# A two-helix minibinder on the surface of RecX

The binder covered a largely helical surface of the regulatory protein RecX from Barnesiella, where aromatic side chains lay among charged and polar ones. Nothing was tested at the bench, so the structures and all changes in binding described here are computed predictions.

Target sequence: MAKILTPPEALHRAAALCSSAEHCLADIREKLARWGVTEADSRTIIERLVQERFIDEQRYATAFVKDKFRFSGWGRIKMRYALQQKHIGNGDIEGALATLDEEQYAQRLLELMQAKARTIADDNPETRRAKLFRFATSRGFESNLIFNVLKQIEP

Starting binder sequence: MSEKEKLEKELKEIEKKLEFLEKLRAINADINYALYKLMKKNGVSEKTIKKMIKIFDKILEPLFETVFKLSKRKREVERKLKELEKQ

The predicted pose of the binder on its target:
Amino acid sequence: MAKILTPPEALHRAAALCSSAEHCLADIREKLARWGVTEADSRTIIERLVQERFIDEQRYATAFVKDKFRFSGWGRIKMRYALQQKHIGNGDIEGALATLDEEQYAQRLLELMQAKARTIADDNPETRRAKLFRFATSRGFESNLIFNVLKQIEP
Amino acid sequence: MSEKEKLEKELKEIEKKLEFLEKLRAINADINYALYKLMKKNGVSEKTIKKMIKIFDKILEPLFETVFKLSKRKREVERKLKELEKQ
């Protein structure tokens, strides 16, 4: 059974969450709703969290992009749409994506595709390239980059 | 129908949709790879190939968006079912 919080309790708990990790507005709204906070009180709580810099969507987007790049192996296409679903503004999304170093980004894709290639049993080079392309698109990498990296792995 | 049964039915529907979307994404990737190869083999200009590559990525966009929306709903349904099992 979900526990109902008073607005002061919800503010305190939300501030504590934001202090331990970055959160976006959408995530905090969802938590407030689960805690039984009205829409009006949620708006007030969120305004205070933003005013006091507990929530900063540019900070959130940057942390998200770096985390998904480093630990989940996502490409920018997938990251962009995940952040759009969280209602992050386009400026913050593109600013966050721009923090990725292009050489490190391409190198990460190469590493992911090399690891995948070791699991492909097919001997036919064309079949292997098609499967690698399918894999890399599933991770949300741009097709032009995938084709460039494919030349390095399966020329 | 009980709330548990409604949530279980919804979870099954979401899982079927996610499975379909993954198949669709995979087929799209295979088609795009085949198109790229055909263009290269037939000497299509690099300018035209670059335009087509952008279309490949554009088609992928709504698939990711839909997958993210369904995945979020799936997690919510799973959480509610887990809460019901603890009662």
């Amino acid at each position: 059974m979900a526990k109902i919080l008073t607005p002061p309790e919800a503010l305190h708990r939300a501030a504590a969450l934001c202090s331990s990790a970055e959160h976006c507005l959408a995530d905090i709204r969802e938590k407030l709703a689960r805690w039984g906070v009205t829409e009006a009180d949620s708006r007030t709580i969120i305004e205070r969290l933003v005013q006091e810099r507990f929530i900063d969507e540019q900070r959130y987007a940057t942390a998200f992009v770096k985390d998904k790049f480093r630990f989940s192996g996502w490409g920018r296409i997938k990251m962009r749409y995940a952040l759009q679903q969280k209602h992050i503004g386009n400026g913050d999304i593109e600013g966050a994506l721009a923090t990725l170093d292009e050489e490190q980004y391409a190198q990460r894709l190469l590493e992911l595709m090399q690891a995948k290639a070791r699991t492909i049993a097919d001997d036919n080079p064309e079949t292997r390239r098609a499967k690698l392309f399918r894999f890399a698109t599933s991770r949300g990498f741009e097709s032009n980059l995938i084709f460039n990296v494919l030349k390095q792995i399966e020329p | 129908m009980s709330e548990k049964e409604k949530l279980e039915k919804e979870l099954k529907e979401i899982e079927k949709k996610l499975e379909f979307l993954e198949k669709l994404r995979a087929i799209n990737a295979d088609i795009n790879y085949a198109l790229y190869k055909l263009m290269k083999k037939n000497g299509v200009s690099e300018k035209t190939i670059k335009k087509m590559i952008k279309i490949f990525d554009k088609i992928l966009e709504p698939l990711f968006e839909t997958v993210f929306k369904l995945s979020k709903r799936k997690r919510e349904v799973e959480r509610k079912l887990k809460e019901l099992e603890k009662q």

The binder's helix 1 lay along target residues E126 to S138 and reached F147. Helix 2 ran from target N144 across Y81 toward E30 and R34. Each trial made two swaps in the current lead, initially the starting design, and was compared with it.

## The central face and its margins

Trial 1 combined N32Q and N42Y in helix 1. Binder N32 had rested on target F133, while N42 had no lasting contact. The variant scored level with the current lead and was set aside. Q32 kept the packing and hydrogen-bonded to target S143, but binder K37 lost its salt bridge to target E126, perhaps offsetting the gain.

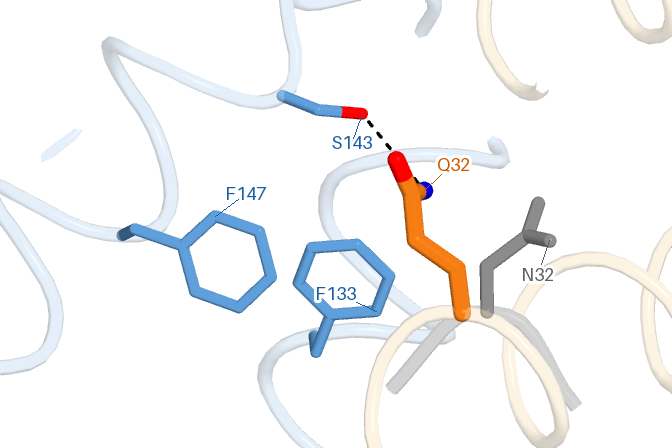
N32Q near target F133, S143 and F147, with the old side chain gray, the new one orange and target residues blue. Here and below, any dashes link polar atoms that lie close in one sampled model; a bond that most other predictions lack is treated as absent in the text.

Trial 2 introduced A29D and D57H. Binder A29 had nestled against target F133 and R134, and D57 had hydrogen-bonded to both the backbone and side chain of target S143. A much weaker binder was predicted, with no reliable placement on RecX. Burying a charge at position 29 and removing a carboxylate suited to S143 were both plausible causes.

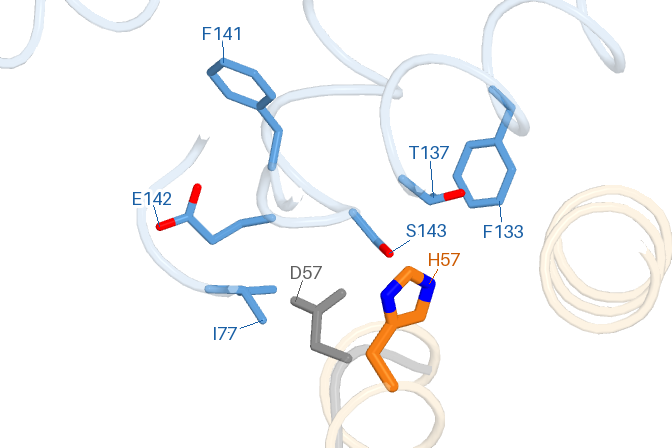
D57H laid onto the earlier pose, near target I77, E142 and S143.

In trial 3, K37Y replaced the binder's partner for target E126, and F64D replaced a ring lying against target I77, K78, Y81 and G140. This design scored far below the current lead. The binder shifted, leaving Y37 on target F147 and D64 touching only Y81. Aspartate probably could not fill the space the ring had occupied, although the lost salt bridge may also have mattered.

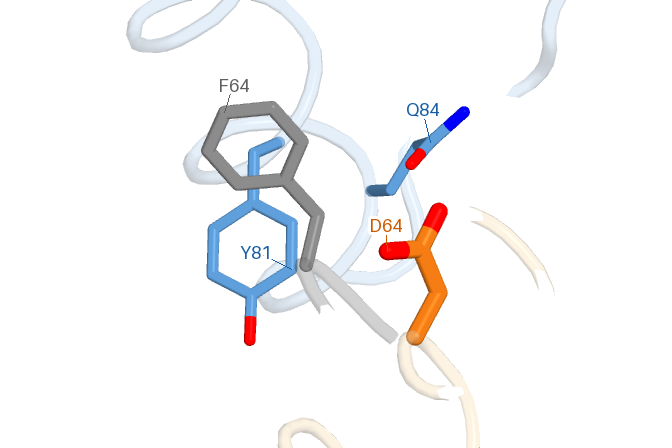
F64D near target Y81 and Q84, with the old binder laid onto the new pose.

Trial 4 paired D30E, at a salt bridge to target R134, with Q87G, at the binder's essentially free C-terminus. The variant was expected to bind far more weakly, and its position became uncertain. Glutamate's extra carbon may have fitted poorly, but the contacts did not explain so large a loss.

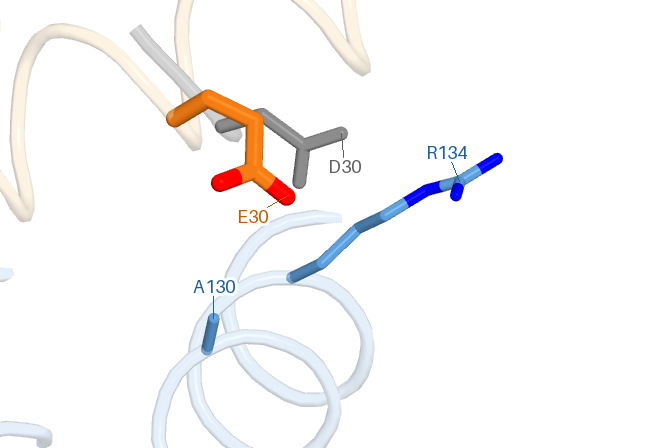
D30E beside target A130 and R134.

Trial 5 made K37R and E61I, altering the binder's salt bridge to target E126 and its hydrogen bond to target Y81. Predicted binding was about the same, and the current lead stayed. R37 preserved the bridge, though close to the like-charged target R129. I61 still packed on Y81, suggesting that the hydrogen bond was dispensable.

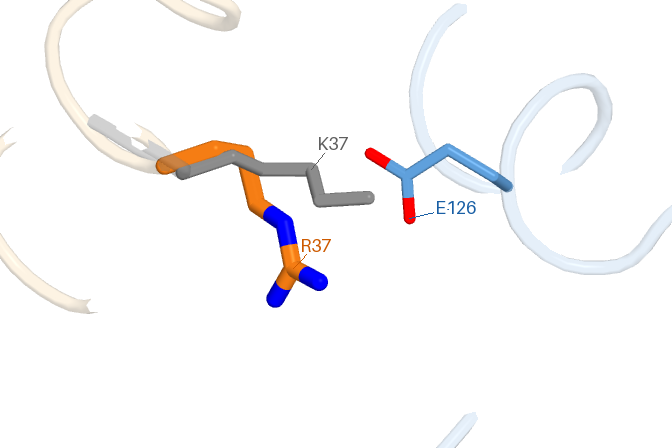
K37R beside target E126.

Trial 6 brought together A29I, against target F133 and R134, and R79E, where the binder's arginine had lain against the like-charged target R34. The pair scored far below the current lead and gave no dependable pose. Since glutamate should complement R34, crowding by the branched isoleucine was the likelier cause.

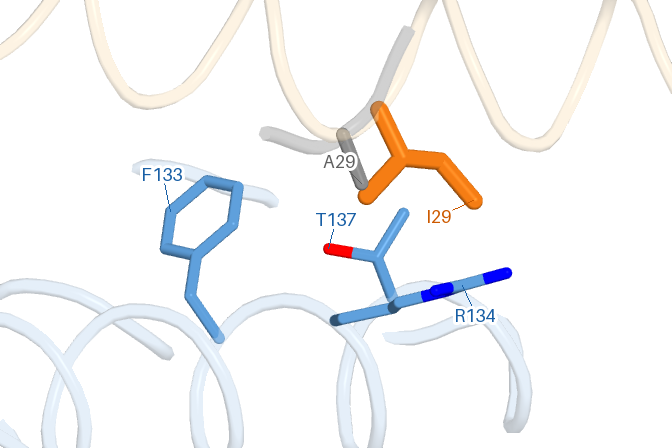
A29I among target F133, R134 and T137.

## Around the target's F133, F147 and S143

Trial 7 tested N32H, next to target F133, and K50Q, at a helix 2 position with no persistent contact. The design scored above the current lead and replaced it. H32 touched both target F133 and F147, and Q50 hydrogen-bonded to target N144. A flat imidazole may have suited the aromatic pair, and an amide the asparagine, but their contributions could not be separated.

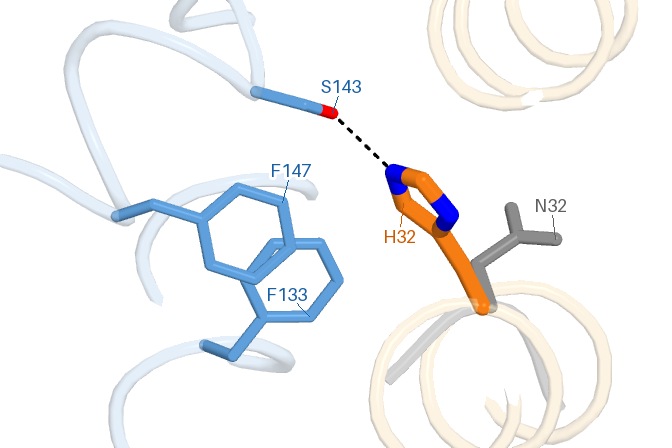
N32H near target F133, S143 and F147.

Trial 8 applied D30R to the binder's partner for target R134, and E83F to a residue that grazed target M1. A weaker binder was expected. R30 made no stable contact, and F83 still only brushed M1. The lost salt bridge was the likely cost, yet this charge reversal fared less badly than the variant carrying D30E, so charge was not the whole explanation.

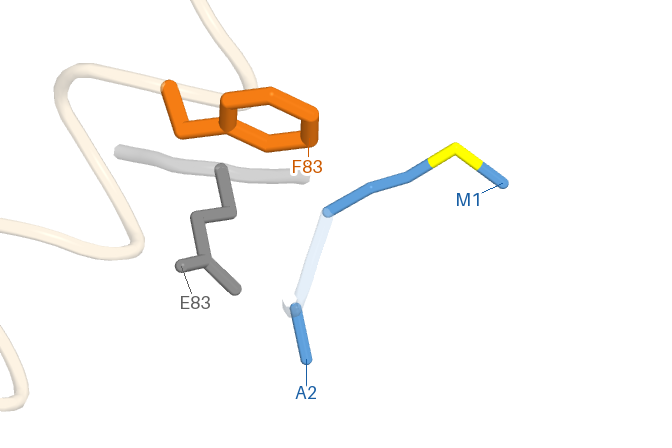
E83F near target M1 and A2.

Trial 9 combined Y33M and K37I. Binder Y33 had hydrogen-bonded to target E126 and R129 while also packing on A130, F133 and F147; K37 in this lead lay near target R129. The result scored below the current lead. M33 retained some packing but neither hydrogen bond, and I37 had no lasting partner. Tyrosine probably served this mixed patch better by offering both a ring and a hydroxyl.

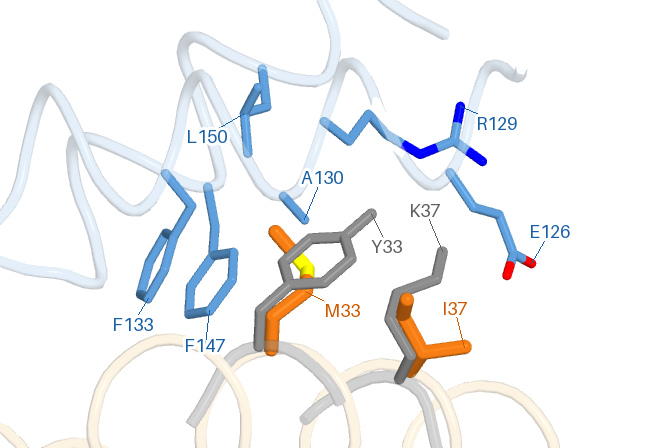
Y33M and K37I near target E126, R129, A130, F133 and F147.

In trial 10, K37H changed the lysine near target R129, and D57Y changed the aspartate that touched target I77 and bonded to S143. Predicted binding fell steeply, and no convincing pose emerged. As in trial 2, a ring had replaced a small hydrogen-bond acceptor at position 57, suggesting a poor fit, though neither trial isolated that swap.

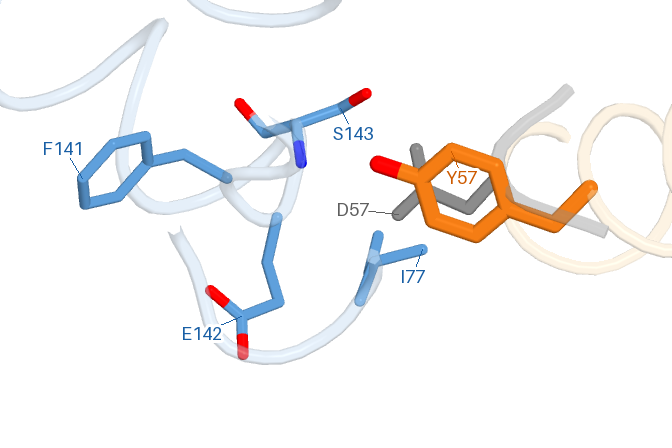
D57Y laid onto the earlier pose, near target I77, E142 and S143.

## The arginines and the polar flanks

Trial 11 made A26D, where alanine had touched target R134, and R79Y, where arginine had sat near target R34. The variant was expected to be a stronger binder and became the current lead. D26 packed on R134 without a salt bridge, Y79 lay against R34, and binder A29 and L60 gained contact with target T137. Adding negative charge near one arginine and removing positive charge near the other could each have helped.

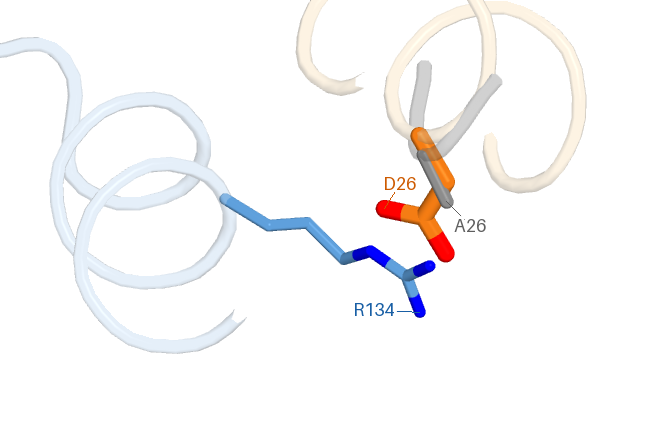
A26D beside target R134.

Trial 12 paired A29L, against target F133, R134 and T137, with Q50V, at the binder's hydrogen bond to target N144. It scored far below the current lead, with no trustworthy placement. Valine could not supply that side-chain bond, but the starting design had docked without it. Every larger residue at position 29 had accompanied a lost pose, pointing to a lack of room.

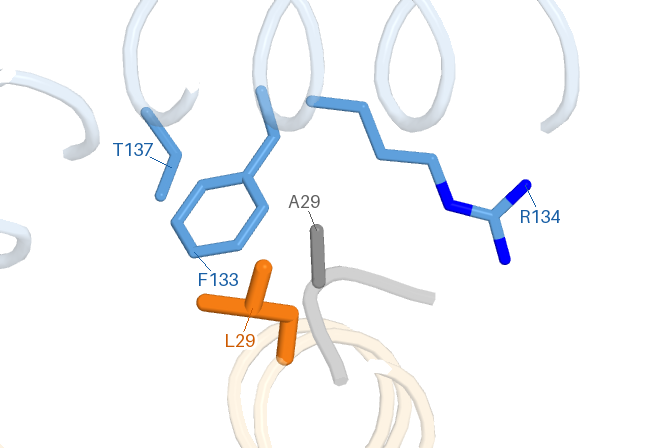
A29L among target F133, R134 and T137.

Trial 13 introduced I53N and K72H in helix 2. Binder I53 had packed on target N144 and F147, while K72 by now only skimmed target Q85. This design scored above the current lead and was carried forward. N53 kept the packing, hydrogen-bonded to N144 and made a backbone hydrogen bond with target S143, although binder Q50 gave up its own bond to N144. H72 hydrogen-bonded to target E30 and rested on Q85. Better polar pairing at either site may have accounted for the gain.

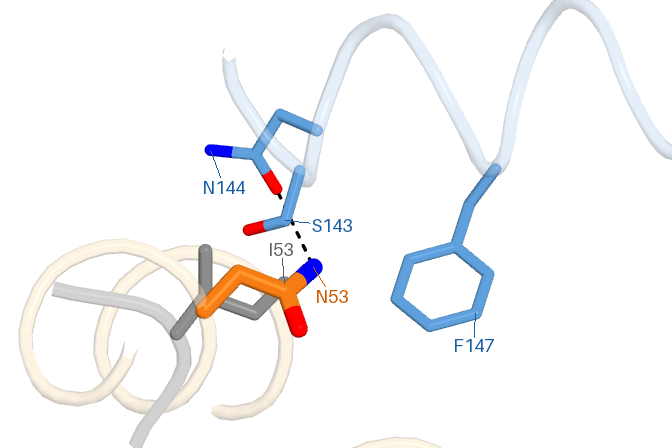
I53N beside target S143, N144 and F147.

Trial 14 tested R25M and Q50E, whose original side chains lay against target S138 and N144, respectively. Expected binding hardly changed, so the current lead was retained. M25 scarcely reached S138, while E50 still packed on N144. Both positions appeared to tolerate some variation.

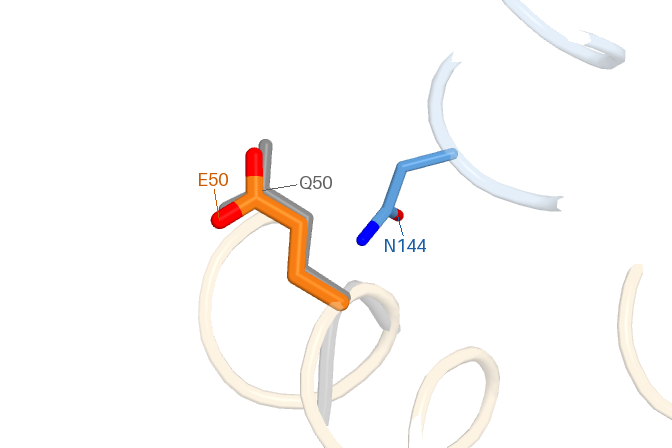
Q50E beside target N144.

## The patch around the target's Y81

Trial 15 combined F68W with Q87F. Binder F68 had fitted among target W74, K78, Y81, A82 and Q85, whereas Q87 had only grazed target M1. The variant scored below the current lead. W68 touched A82, Q85 and K86 but lost the other three partners, as though too large for the same seat. Neither F87 packing on M1 nor a new salt bridge from binder D26 to target R134 made up the difference.

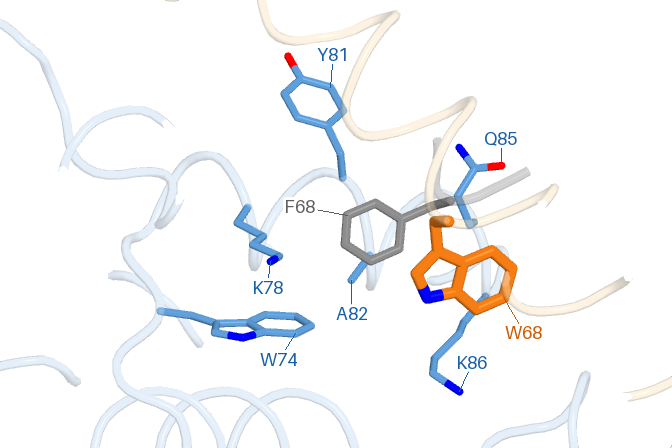
F68W near target W74, K78, Y81, A82, Q85 and K86.

Trial 16 made K54Y, at a residue brushing target N144, and F68L, in the same patch around target Y81. The prediction was for a weaker binder. Y54 found no steady partner, and L68 kept Y81, A82 and Q85 but missed W74 and K78. Both replacements at position 68 had lost these two contacts, suggesting that phenylalanine matched the site's shape best.

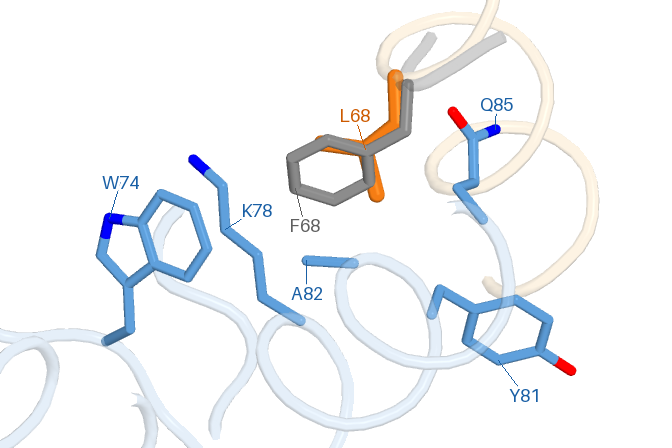
F68L near target W74, K78, Y81, A82 and Q85.

## What the RecX surface favored

The best design came from trial 13 and carried A26D, N32H, K50Q, I53N, K72H and R79Y. It scored far above the start, with a confidently predicted interface.

Final binder sequence: MSEKEKLEKELKEIEKKLEFLEKLRDINADIHYALYKLMKKNGVSEKTIQKMNKIFDKILEPLFETVFKLSHRKREVEYKLKELEKQ

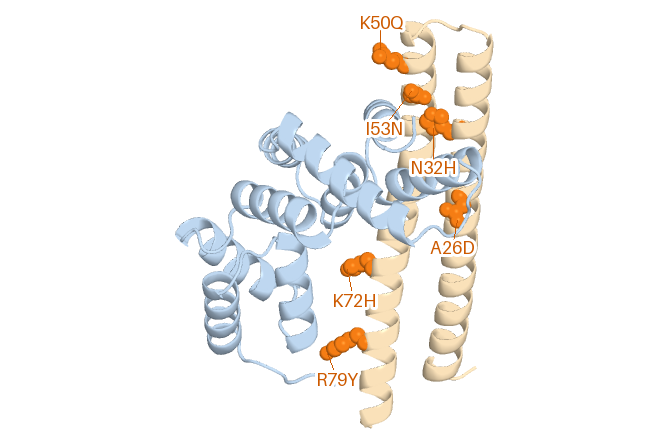
The final complex, with the target pale blue, the binder pale orange and side chains that differ from the start as orange spheres.

Because swaps came in pairs, individual preferences remained inferences. On binder helix 1, the predictions favored a small alanine at 29, aspartate at 30 and possibly 26 facing target R134, and histidine at 32 and tyrosine at 33 against target F133 and F147. Lysine or arginine at 37 suited target E126.

On helix 2, they favored asparagine at 53 and aspartate at 57 for target S143 and N144, with glutamine or glutamate nearby at 50. Phenylalanines at 64 and 68 covered the patch around target Y81, while histidine at 72 and tyrosine at 79 met target E30 and R34. The predictions argued against enlarging binder residue 29, lengthening or reversing the charge of 30, removing the phenol at 33, placing a ring at 57, putting an acid at 64, or making 68 larger or smaller.